Researcher: The target is a MarR family transcriptional regulator from Bacillaceae, with this sequence: MAKSEGYMDRIQTALHTAFQQLQPLMAESMQRQSITPSQFFVLMYLSKKGSSKVSKLAEHLDVKPSAVTLMMDRLEQHGFVVREHDKKDRRVVNIRLTDEGEEKLRHALQERRDIVRRYLSFLNEEELGALADMSEKIIQAASTTEEQRREQNGYAGEG

The starting design is an 86-residue minibinder: DKFTKKQIQLLSFFILFFISQTGGKNLPPEDKEAIDKVVETIDKLEEKDDVDFDDIAELYKPLQKISLSPKLLNFLFFQFFFILDQ

Predicted structure:
Amino acid sequence: MAKSEGYMDRIQTALHTAFQQLQPLMAESMQRQSITPSQFFVLMYLSKKGSSKVSKLAEHLDVKPSAVTLMMDRLEQHGFVVREHDKKDRRVVNIRLTDEGEEKLRHALQERRDIVRRYLSFLNEEELGALADMSEKIIQAASTTEEQRREQNGYAGEG
Amino acid sequence: DKFTKKQIQLLSFFILFFISQTGGKNLPPEDKEAIDKVVETIDKLEEKDDVDFDDIAELYKPLQKISLSPKLLNFLFFQFFFILDQ
């Protein structure tokens, strides 16, 4: 009982410390790629959605459309995006990711994966397997707790 | 692209865990309001059957308003893609 509480404290401290160590490495990766967090978001958004209007991006980023236009100018200068006229309304301009933009996004994400994998490489194969199993166990328990929270938070008791 | 319930649950767990690690102290009122908006948005995502990236993108604004650090925002966005690339 008391011993398990000690382990829980150690785990929380270790996770907090690992997070603190990973944050600057991720930030350095972003700076080397010469992209801002907002630009990274735009690249991800366009990769998943295919295209977007400037107004939609401005809404999600909570900035004026003129700021998105400047960002698009820079991304287009680097060859990462292109502007296209909308097929339904030629006055509307849609932004789409280029192949170079997809490659830039893929490379940025691979650097992030490599950083995490370097931290995990301190563990041998048996330890990695155990960590994977324990992580999956925690995720399963969180799913069960979420289901119970929803049942308890059921309005009007109908659920 | 649509996202699975498992992907949304992983995203929710990660965001809530992160908030508990960095925003567990008394927060300024504006940060507290932004965190409440994040939690509300997560609840909507978990209830929705067909979550797309526009739904996920609704997290960007309130997370940006949390005044903890630009490094936090950067880290969260890297993790979004990792979780959603499942």

What is the site like?

Modeller: It is almost entirely helical. The binder's fourth helix lies against greasy target residues, including M26, M30, F40 and M44. Its third meets target F41, Y45 and D62, while its first two reach the target's I139, S143, E146, R149 and R150. These structures and all the binding effects, however plausible, are computed rather than measured.

Researcher: The first candidate is N74V, in the binder's fourth helix, where the asparagine rests on target M30. Is predicted binding tightened or loosened?

Modeller: Loosened, by the look of it, and no reliable pose emerges. Valine might seem a good partner for methionine, but branching close to the backbone may fit poorly in this helix.

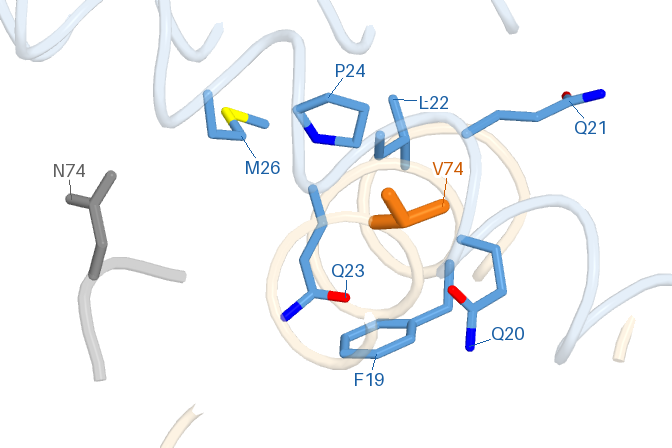
Binder swap N74V near target Q23 and M26, with the old side chain gray, the new one orange and target residues blue. Only one of the repeated predictions is pictured each time, with dashes for its possible hydrogen bonds; the text goes by what most predictions agree on, which may be fewer bonds.

Researcher: Take E47D with Y60E. Binder E47, in helix two, grazes target R150. Y60, in helix three, hydrogen-bonds to target S38 and packs against F41 and L61. Is complex formation predicted to be favoured or disfavoured?

Modeller: Disfavoured, with the binder's placement uncertain. A charge beside two hydrophobic residues is a plausible cause, though the shortened acid at 47 could contribute.

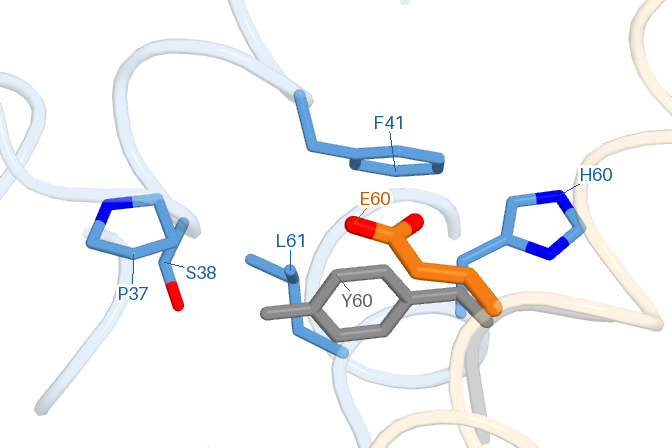
Y60E beside target S38, F41 and L61.

Researcher: Binder D1, at the chain's start, brushes target K48, and K71, in helix four, leans on target Q23. Would D1V with K71Y hurt how this binder sticks?

Modeller: Yes, it's predicted to hurt, and the pose is unresolved. The tyrosine ring may be awkward beside Q23, or the acid near K48 may be missed.

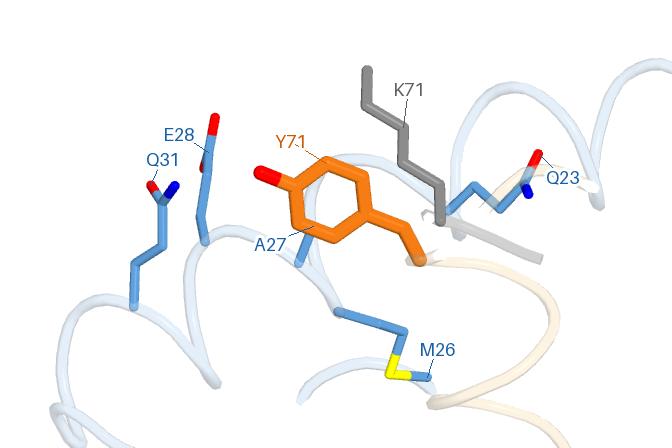
K71Y with target Q23, M26 and A27.

Researcher: Y60H alone replaces the tyrosine that meets target S38, F41 and L61. Which better describes it in the model: a stronger binder than the current lead, or a weaker one?

Modeller: A weaker one, with no dependable pose. Histidine and the earlier glutamate are both smaller and more polar than tyrosine, which suggests this spot prefers a large ring against the target's hydrophobic pair.

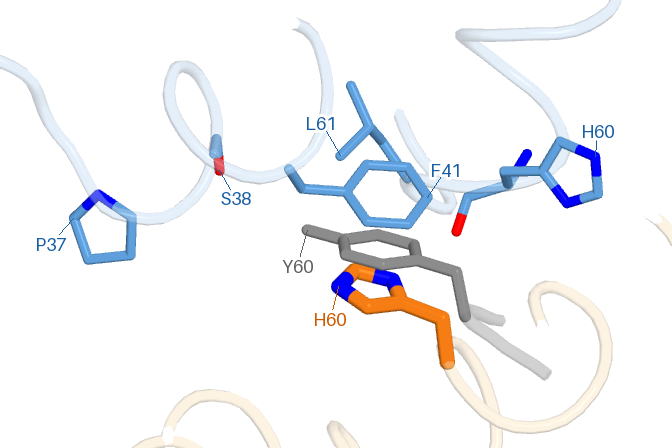
Y60H facing target S38, F41 and L61.

Researcher: Binder Q9, in helix one, hydrogen-bonds to target S143, while E47 only skims target R150. What verdict would you give Q9Y with E47N?

Modeller: Unfavourable; predicted binding goes down, and no clear arrangement forms. A rigid ring may suit S143 less than a flexible polar chain, and asparagine removes a charge complementary to R150. Either could be responsible.

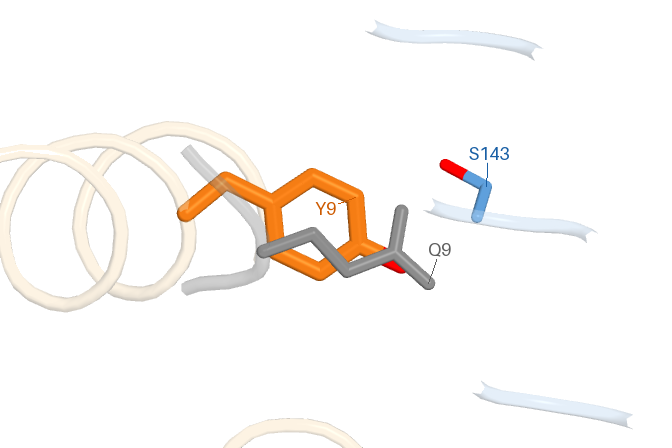
Q9Y next to target S143.

Researcher: Now D36K with K71Q. Binder D36, in helix two, has no lasting target contact, and K71 lies against target Q23. Tell me if this compromises modelled binding.

Modeller: It doesn't; it is predicted to strengthen it, so both swaps enter the current lead. Binder K36 still has no regular partner, Q71 keeps the Q23 contact, and F78 gains packing on target R113. A neutral amide may sit more comfortably there than lysine, but the contacts don't clearly explain the gain.

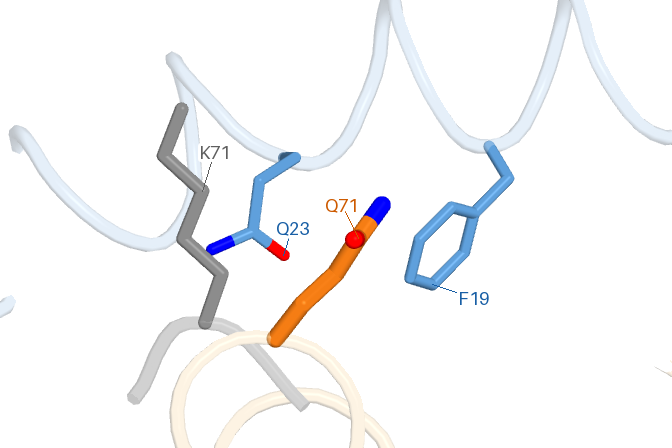
K71Q alongside target F19 and Q23.

Researcher: On this new lead, binder N74 still touches target M30. With N74V, is predicted binding tightened or loosened?

Modeller: Loosened again, with no trustworthy pose. The same result in two backgrounds suggests that valine's shape, or the loss of the amide, is a poor match here.

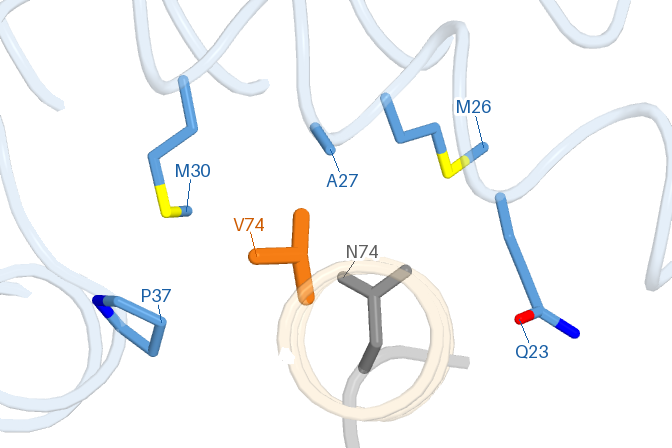
N74V among target M26, A27 and M30.

Researcher: In binder helix four, F78 packs against target R112 and R113, and F82 just reaches R113. Does the model have complex formation favoured or disfavoured by F78Y with F82Y?

Modeller: Favoured, and both are carried forward. Binder Y78 keeps both arginines, adds target L109 and hydrogen-bonds to the R113 backbone, while Y82 grazes target R117. Elsewhere, binder A57 gains a backbone hydrogen bond to target H60, and F75 picks up target L22, though Y60 loses its bond to target S38. Tyrosine probably suits this partly polar surface by keeping the ring and adding a hydroxyl, but neither swap is isolated.

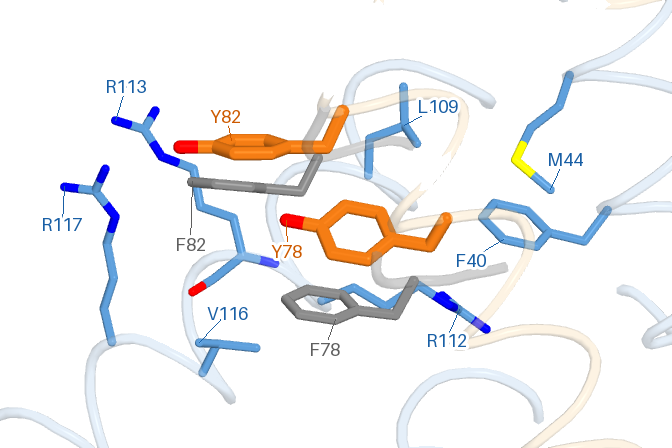
F78Y and F82Y with target L109, R112, R113 and R117.

Researcher: In binder helix three, F53 packs against target M44, Y45 and K48. A57 touches target F41, Y45 and H60, with that backbone bond. Would F53E with A57G hurt binding?

Modeller: Yes, it's predicted to hurt badly, leaving no credible pose. Glutamate trades a well-packed ring for a charge, while glycine removes a methyl group and tends to loosen helices. Both could cost packing around target Y45.

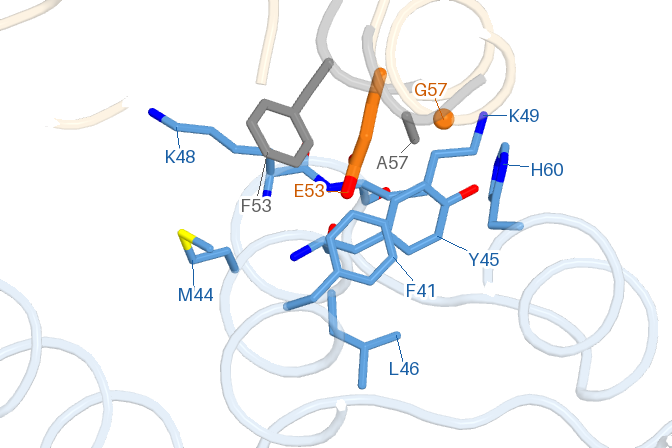
F53E and A57G near target F41, M44, Y45 and K48.

Researcher: F53L alone changes that ring against target M44, Y45 and K48. Is the modelled binder stronger or weaker than the current lead?

Modeller: Much weaker, and it cannot be placed with confidence. Leucine is still hydrophobic, so greasiness alone seems insufficient. The position probably needs phenylalanine's broad, flat face, which glutamate also lacks.

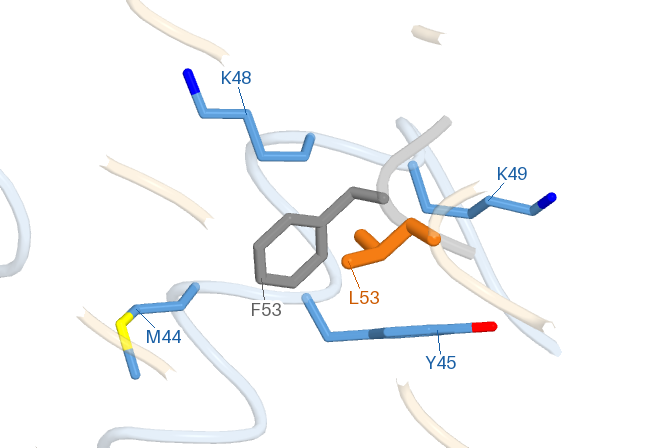
F53L against target M44, Y45 and K48.

Researcher: Binder A57 nestles against target F41, Y45 and H60, and K61, a turn along, forms a salt bridge with target D62. What is your verdict on A57L with K61Y?

Modeller: Strongly unfavourable; predicted binding drops sharply, without a settled pose. Leucine may crowd a space sized for alanine, and tyrosine cannot keep the charge pair. Their shares of the loss can't be separated.

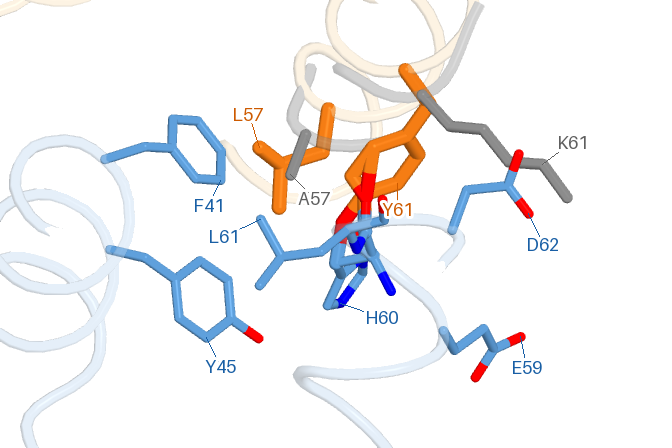
A57L and K61Y with target F41, Y45, H60 and D62.

Researcher: Binder Q21, in helix one, hydrogen-bonds to target H16, and F77, in helix four, packs against target F41. Tell me if Q21E with F77S compromises predicted binding.

Modeller: Yes, severely, and the complex is poorly defined. Serine is too small to replace the ring's packing, and glutamate loses the amide's hydrogen-bond donor. Either or both may matter.

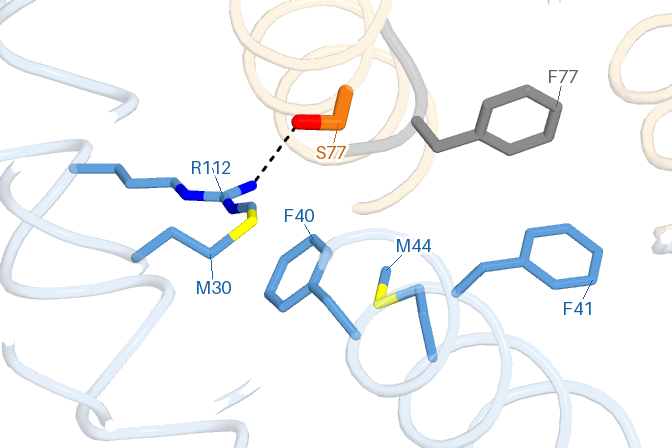
F77S near target F40, F41 and M44.

Researcher: Binder L16, in helix one, makes no consistent target contact. With L16R, is predicted binding tightened or loosened?

Modeller: Tightened greatly, by the look of it, and this becomes the current lead. Binder R16 packs against target E146 and forms a salt bridge with it, despite the like charges of target R149 and R150 nearby. The pose shifts: binder D1 pairs with target K49, and Q9 packs on target S143. Binder L10, F17 and D54 lose packing on target I139, L15 and Y45, respectively. Arginine probably helps by reaching an acid that leucine cannot use, though the rearrangement may contribute.

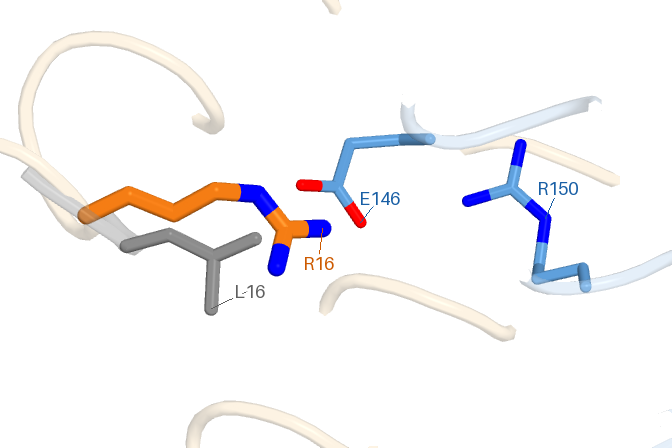
L16R with target E146 and R150.

Researcher: Next is R16I with L84V. Binder R16 has that bridge to target E146, and L84, in helix four, lightly touches target M44 and K48. Is complex formation predicted to be favoured or disfavoured?

Modeller: Heavily disfavoured, with no convincing pose. Isoleucine, like the original leucine, cannot pair with E146, which fits the charge being important. L84V may add to the loss.

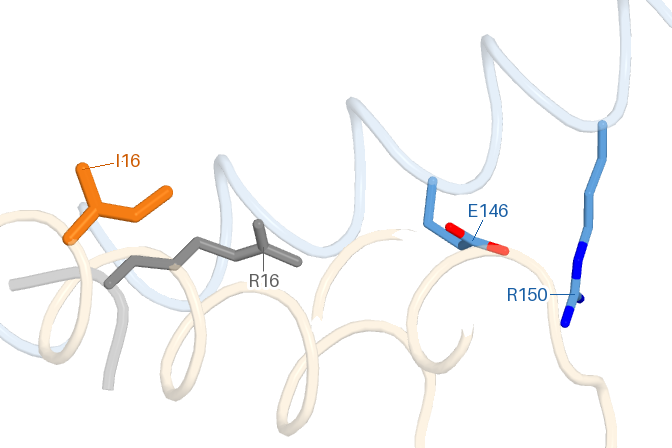
R16I beside target E146 and R150.

Researcher: Binder K65, in helix three, forms a salt bridge with target D62. Would K65H hurt how the binder sticks?

Modeller: Yes, it's predicted to hurt a great deal. The histidine scarcely reaches D62, and the pose moves, breaking binder D1's bridge to target K49. New packing by binder F77, Y78 and F81 on target F41, R113 and K48, respectively, doesn't compensate. Shorter and mostly uncharged, histidine is probably a poor substitute opposite an acid.

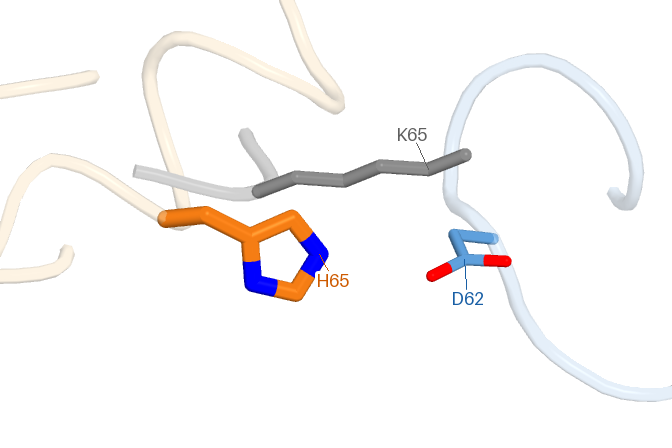
K65H opposite target D62.

Researcher: Binder Q9 now packs on target S143. Is Q9R modelled as a stronger binder than the current lead, or a weaker one?

Modeller: A stronger one, so the swap stays. Binder R9 keeps the S143 packing, and distant Y78 gains a hydrogen bond to the target R112 backbone. A long, flexible polar chain may suit this spot, consistent with the earlier tyrosine candidate, but the local contacts don't account for the gain.

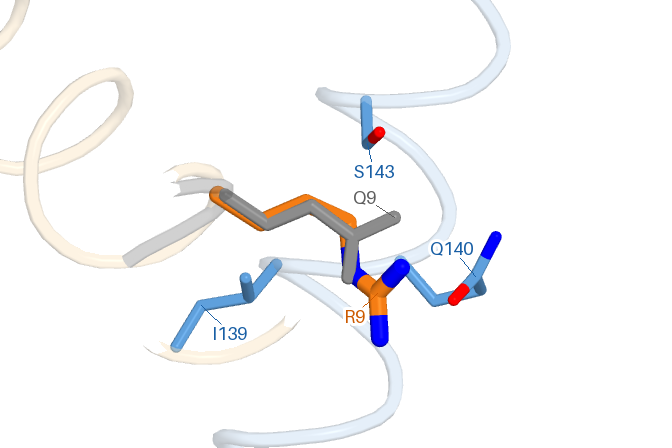
Q9R near target I139, Q140 and S143.

Researcher: Which design comes out best overall?

Modeller: That last candidate, carrying Q9R, L16R, D36K, K71Q, F78Y and F82Y. It is predicted to bind far better than the start, with a confidently modelled interface. Its sequence is: DKFTKKQIRLLSFFIRFFISQTGGKNLPPEDKEAIKKVVETIDKLEEKDDVDFDDIAELYKPLQKISLSPQLLNFLFYQFFYILDQ

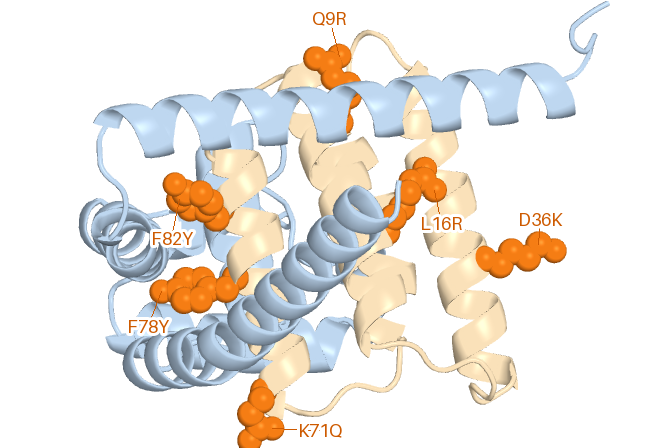
The final complex, with the target pale blue, the binder pale orange and side chains that differ from the start as orange spheres.

Researcher: What does this target want from a binder?

Modeller: The predictions favour an aromatic centre with complementary charges around it. Single swaps support phenylalanine at binder 53, against target M44, Y45 and K48, and tyrosine at binder 60, against target F41 and L61. They also support arginine at binder 16 for target E146, lysine at 65 for target D62, arginine at 9 by target S143, and asparagine at 74 by target M30.

Paired swaps give less certain support to binder tyrosines at 78 and 82 near target R112, glutamine at 71, and keeping Q21, A57, K61 and F77. In the final model, binder F75 and F81 add hydrophobic packing, while its acids at 43, 46 and 47 pair with target R150, and those at 1, 52 and 54 with target K49.

The predictions argue against shrinking the central rings, even to leucine or histidine, putting valine at binder 74, or giving up the positive charges facing target E146 and D62.